Refining a helical minibinder against a Sphingopyxis host cell attachment protein

The starting design is a 93-residue minibinder that lays two helices against the host cell attachment protein of Sphingopyxis sp. Root1497. All structures and effects on binding described here are computed estimates, untested by experiment.

Target sequence: MQLPHGAHVAVADGERFVLFRNDGDAAIINLVDAVSPEVETSNRSGASPEVRDLDERGHAAGVAALLNKRVLDNDIEKLLIVADPHTLGVMRGHYHGELEKRLIGEIAKTLTNADTAQIEQAISAA

Starting binder sequence: SEEERRRYEEERRYLLRVLRRFMLAFQFNAELFQEALRRREERRRRGGGDEDEDEDDDRFLESLRESMAEDAEEMERLLEIIRELDREYEEAQ

The predicted pose of the binder on its target:
Amino acid sequence: MQLPHGAHVAVADGERFVLFRNDGDAAIINLVDAVSPEVETSNRSGASPEVRDLDERGHAAGVAALLNKRVLDNDIEKLLIVADPHTLGVMRGHYHGELEKRLIGEIAKTLTNADTAQIEQAISAA
Amino acid sequence: SEEERRRYEEERRYLLRVLRRFMLAFQFNAELFQEALRRREERRRRGGGDEDEDEDDDRFLESLRESMAEDAEEMERLLEIIRELDREYEEAQ
């Protein structure tokens, strides 16, 4: 897909979140870190399936709420979201209408461990 | 035992961190809700409401109410889980 200059890319999974901005153009994507708020990570292998699900849903809801605020503050004009299907499903339940208007796409992949070049390639190939 | 107490305290702390994530999501939406109400009231006082703008405001406020209600339900469930954890620990002592 083509990613406009200045478009933001949110990359998330059930535990992590990173926000990028495209400093390049649609032909040559160049993602740079945008200012991301600190998000606490929780890794508890002994947690019950219910608690792990609540933890992941709380994280996804928090990411969506943060993105809604950035959109409503006019800090984000075009947004691409990259996350695994479960995280995306929860986030969609928390999108506000203005975020939906500015959403240019979703990529249902876990890329929070990928380097920037891998993320750029995944966006180009979508 | 001391090991049991340490595990209990760690699990309780973890659950409180999860609860805090929902509390923060709720707070963000509450701030957006209050700002939307202020903007709508200010527009009305300036002598002009467009019916389309009022309908957009109502849909936005309803979306925020729904998100806040969902977060509140999840927080209640977490509080139940924490109370059960506390009960189980106290019974084992």

The binder's first helix follows a target helix, with Tyr14, Leu15 and Val18 near target Val51, Arg21 forming a salt bridge with target Asp55, and Phe22, Ala25, Phe28 and Leu32 continuing toward target Leu72. The second helix reaches from target His94 and His96 to target Glu50, Val51 and Leu54. Each step alters the baseline, the best design so far.

The first step, E74R, is predicted to outperform the starting design and becomes the baseline. Binder Glu74 lies against target Leu54 and forms a salt bridge with target Arg57. Arginine keeps the leucine contact but puts two positive charges close together, so the contacts do not explain the gain.

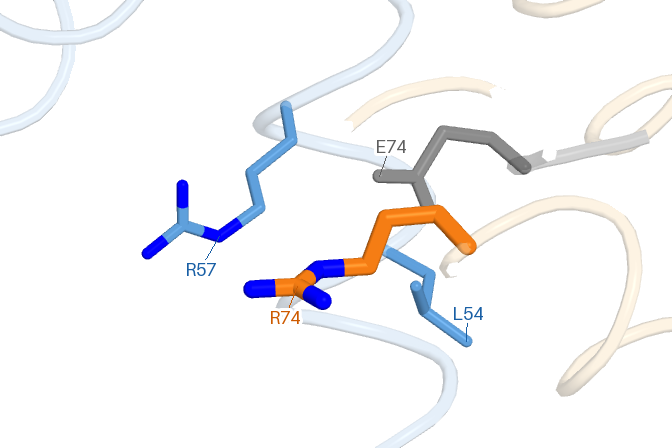
E74R beside target Leu54 and Arg57, with the old side chain in gray, the new one in orange and target residues in blue. Dashes in these pictures mark polar contacts in a single prediction; the description keeps to bonds found in a majority of the models.

The I81N variant is predicted to bind far worse and is dropped. Binder Ile81 rests on target Val51, whereas the asparagine variant yields no reliable pose. A polar amide is probably a poor partner for this hydrophobic spot.

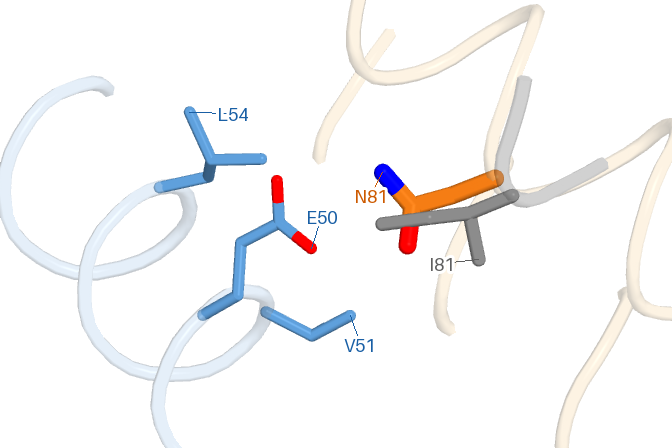
I81N with target Glu50, Val51 and Leu54.

Under L78Y, predicted affinity falls sharply, and the baseline stands. Binder Leu78 meets target Leu54, but with tyrosine the complex cannot be modeled with confidence. The larger ring may not fit where the two leucines meet.

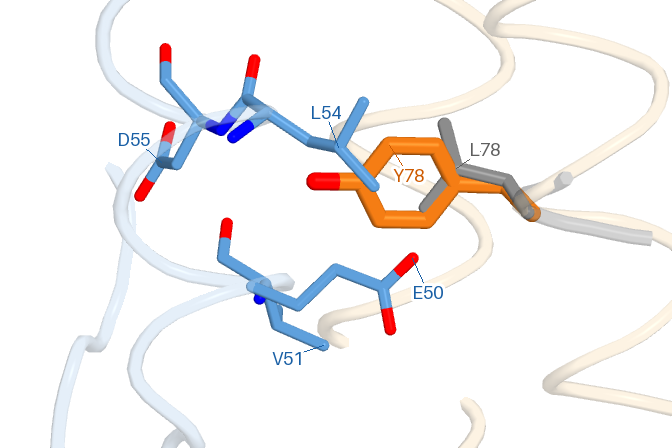
L78Y laid onto the earlier design's pose, with target Glu50, Val51, Leu54 and Asp55.

R74Q underperforms the baseline in the prediction and is set aside. Glutamine still touches target Leu54 and removes the like-charge pairing with target Arg57, yet this brings no benefit. Arginine's greater length may matter more here than its charge.

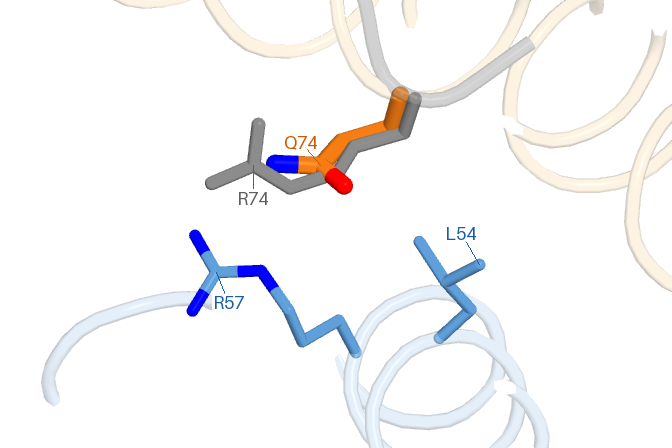
R74Q with target Leu54 and Arg57.

The D71Q variant is expected to bind much more weakly and is discarded. Binder Asp71 hydrogen-bonds to target His94 on the second helix's side of the interface. Glutamine can also form hydrogen bonds, but the variant has no dependable pose from which to read a cause.

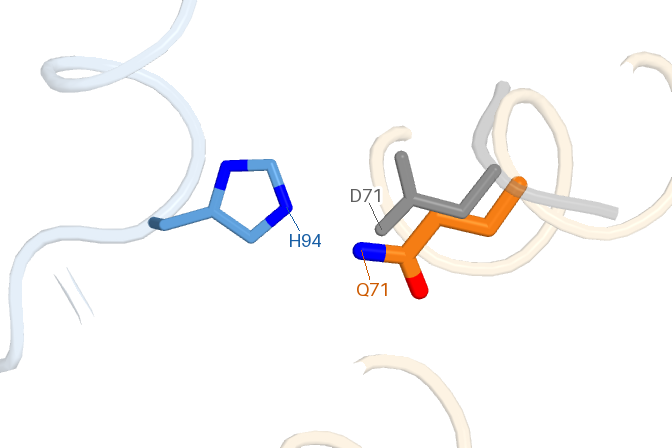
D71Q laid onto the earlier design's pose, with target His94.

With R77K, modeled affinity goes down, so arginine stays. Lysine preserves the salt bridge to target Glu50 and adds contact with target Leu54. Arginine's broad guanidinium group may simply pair better with the carboxylate.

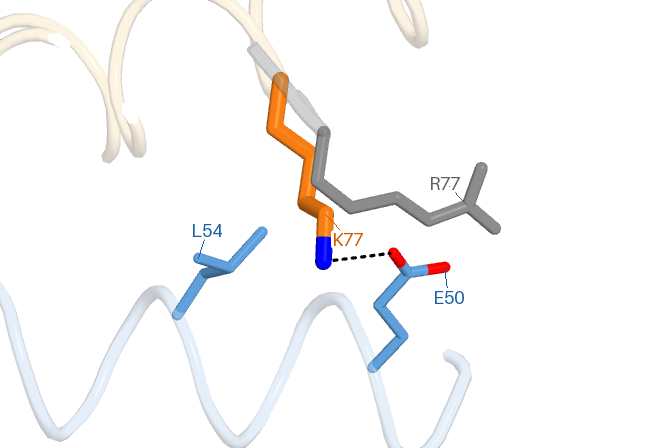
R77K with target Glu50 and Leu54.

D71L is predicted to roughly match the baseline and is not adopted. Leucine leans on target His94 in place of aspartate's hydrogen bond, while binder Ser67 shifts its own bond from the backbone of target Gly93 to His94. The aspartate's bond thus appears replaceable, and its loss alone cannot account for the glutamine result.

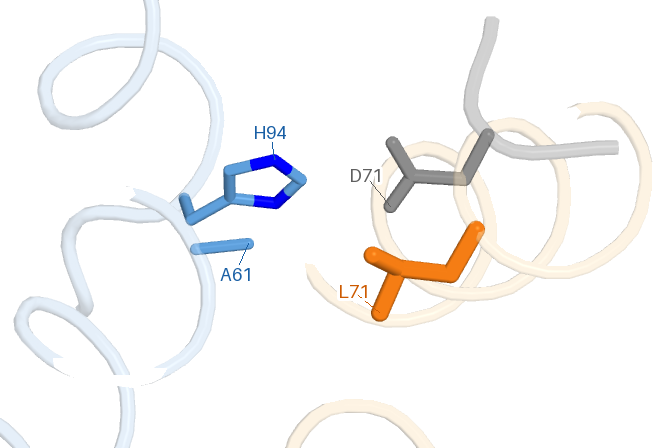
D71L with target Ala61 and His94.

The S67M variant is a weaker binder in the model and is dropped. Serine's hydrogen bond to the backbone of target Gly93 gives way to methionine's contact with target His94. The flexible side chain apparently gains too little to repay that loss.

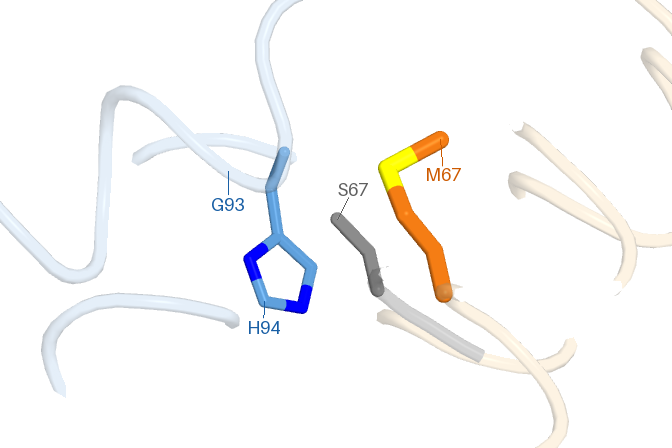
S67M with target Gly93 and His94.

Under L78D, computed affinity drops steeply, and binder Leu78 is retained. As with tyrosine, no trustworthy pose emerges. Aspartate would press a charge against target Leu54, and the two results together suggest a need for a moderately sized hydrophobic residue.

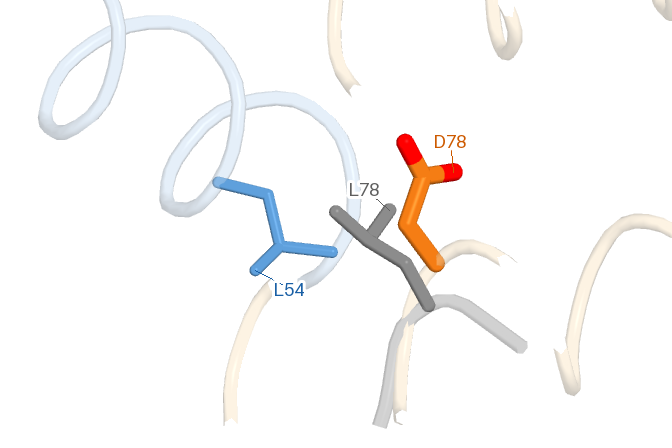
L78D with target Leu54.

The pair Y14F/R17K is predicted to fall short of the baseline and is not kept. Phenylalanine loses tyrosine's hydrogen bond to target Asp55 and its contacts with target Ser42 and Ala47. Binder Arg17 lies against target Glu40, whereas lysine only grazes target Thr41. Either substitution could be responsible.

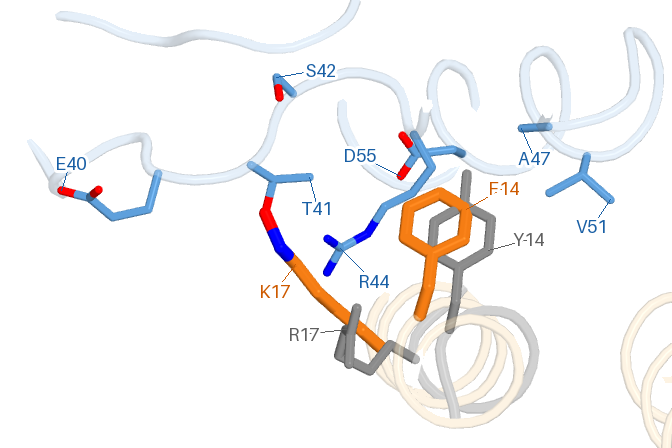
Y14F/R17K with target Glu40, Thr41, Ser42, Arg44, Ala47, Val51 and Asp55.

The F60E variant is predicted to bind better and becomes the baseline. Binder Phe60 rests on target His96, which glutamate only brushes, while binder Asp71 gains packing against target His94. A polar side chain may suit this histidine-bearing loop, though its slight direct contact leaves the reason uncertain.

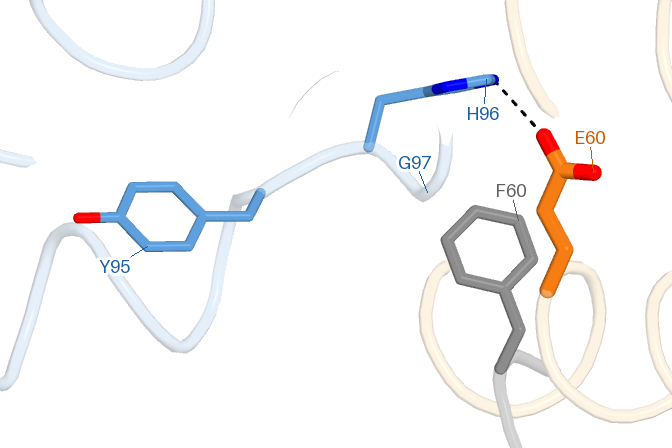
F60E with target Tyr95, His96 and Gly97.

With V18A, expected affinity declines, so valine remains. Binder Val18 touches target Leu54 and Asp55, but the smaller alanine reaches only Asp55. The lost hydrophobic contact probably outweighs a new one between binder Arg17 and target Ser42.

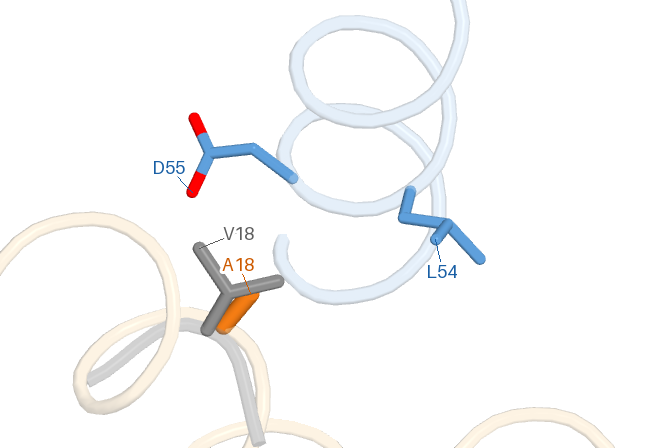
V18A with target Leu54 and Asp55.

R77L trails the baseline in the prediction and is rejected. Leucine gives up the salt bridge to target Glu50 and finds no lasting partner. Elsewhere, binder Arg21 gains a hydrogen bond to the backbone of target Asp55, and binder Leu32 leaves target His96. Since lysine also fares worse, the position seems to favor arginine specifically.

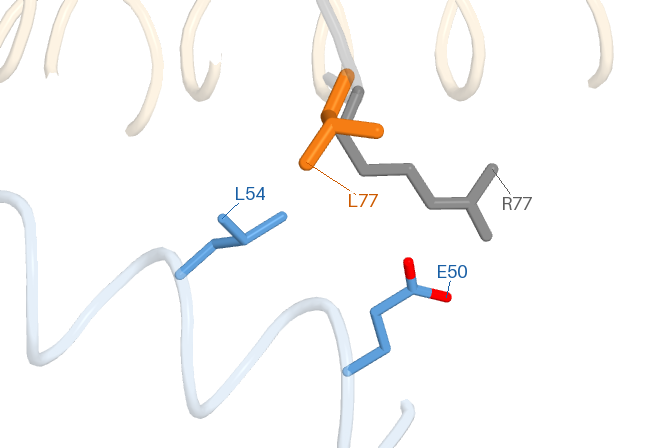
R77L with target Glu50 and Leu54.

The F22N/S67F variant is predicted to bind far better, and both substitutions enter the baseline. Binder Phe22 lies over target Arg57 and Gly58, whereas asparagine hydrogen-bonds to the backbone of target Leu54. At position 67, serine's bond to target Gly93 is exchanged for a ring against target His94 and Tyr95, perhaps a better fit to these aromatic residues than methionine offers.

The first helix's contacts also shift. Binder Arg21 gains a hydrogen bond to target His59, Phe28 reaches target Leu66, and Leu32 trades target His96 for Lys69. Binder Tyr14 loses contact with target Asp55, and Val18 with target Leu54. Neither substitution is tested alone, so the credit belongs to the pair.

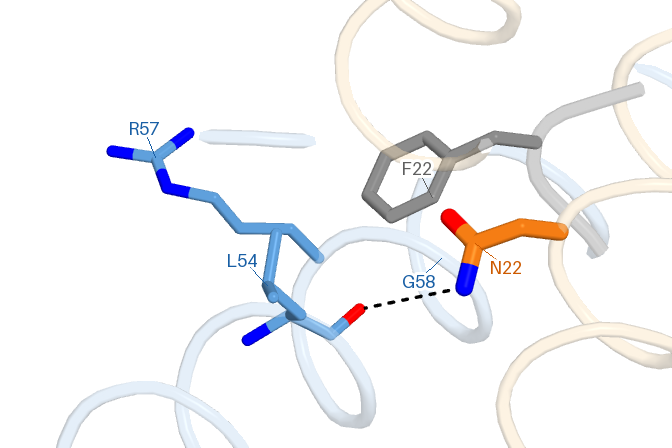
F22N with target Leu54, Arg57 and Gly58.

Under Y14F alone, predicted affinity holds about steady, and tyrosine stays. Phenylalanine keeps contact with target Asn43, Arg44, Ala47 and Val51, losing only Ser42. Tyrosine no longer bonds to target Asp55 in this baseline, which may make its hydroxyl dispensable. Because the background has changed, the earlier Y14F/R17K loss cannot be pinned on R17K.

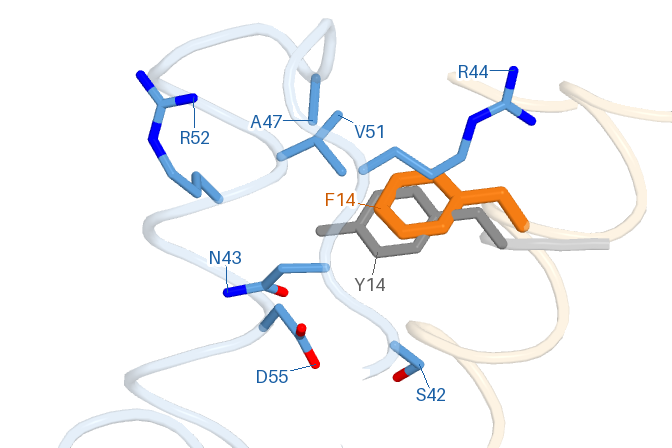
Y14F with target Ser42, Asn43, Arg44, Ala47, Val51, Arg52 and Asp55.

Y14H is about level with the baseline in the model and is not carried forward. Histidine only skims target Ser42, Asn43, Ala47 and Val51. Binder Arg21 loses its contact with target Gly58 and its bond to His59, while binder Arg77 gains target Leu54. Close packing at position 14 seems unnecessary in this background.

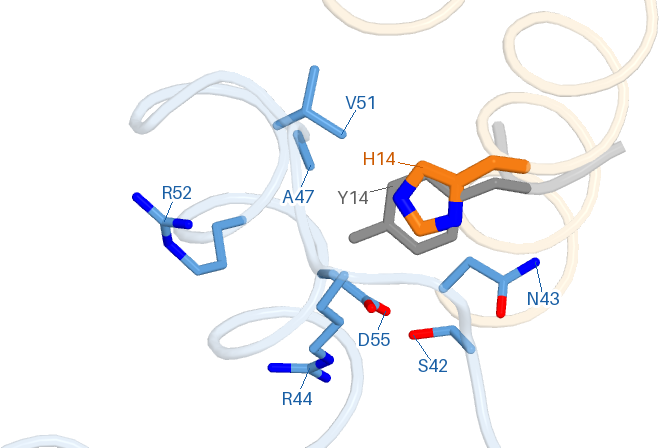
Y14H with target Ser42, Asn43, Arg44, Ala47, Val51, Arg52 and Asp55.

The F28L variant is expected to bind better and becomes the baseline. Both side chains sit against target Ala65 and Leu66. The smaller leucine may settle more comfortably on this helical surface, although the unchanged partners do not establish why.

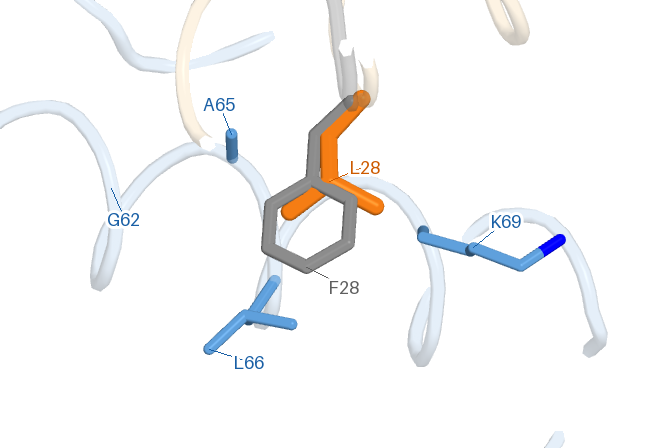
F28L with target Gly62, Ala65, Leu66 and Lys69.

The best design overall carries F22N/F28L/F60E/S67F/E74R. It has a confidently modeled interface and is predicted to bind far better than the starting design.

Final binder sequence: SEEERRRYEEERRYLLRVLRRNMLAFQLNAELFQEALRRREERRRRGGGDEDEDEDDDRELESLREFMAEDAERMERLLEIIRELDREYEEAQ

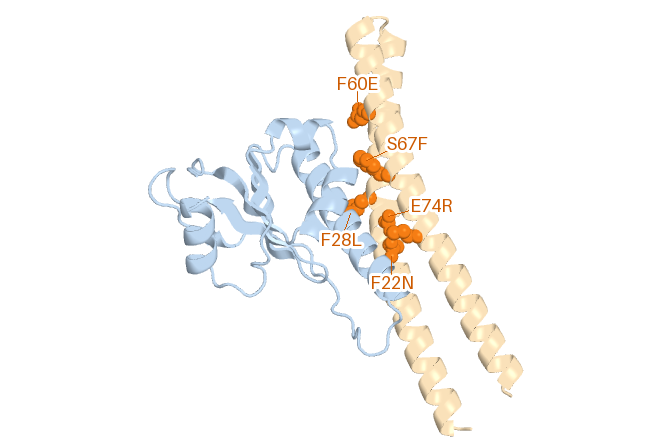
The final complex, with the target in pale blue, the binder in pale orange and the side chains that differ from the start as orange spheres.

The predictions favor a binder that covers target Val51 and Leu54 with moderately sized hydrophobic side chains, here Leu78 and Ile81, with Val18 nearby and Leu28 farther along on target Ala65 and Leu66. Around these, they favor arginine at binder position 77 for target Glu50 and at 74 over target Leu54 and Arg57. Binder Arg21 pairs with target Asp55 in both the starting and final designs, though it is never varied.

At the target's histidines, the models prefer binder Glu60, which hydrogen-bonds to His96 in the final complex, and Phe67 against His94 and Tyr95, the latter together with Asn22 bonding to the backbone of target Leu54. Binder position 14 accepts several rings in the later background. The predictions argue most strongly against tyrosine or aspartate at binder position 78, asparagine at 81 and glutamine at 71, and also against alanine at 18, methionine at 67, glutamine at 74 and lysine or leucine at 77.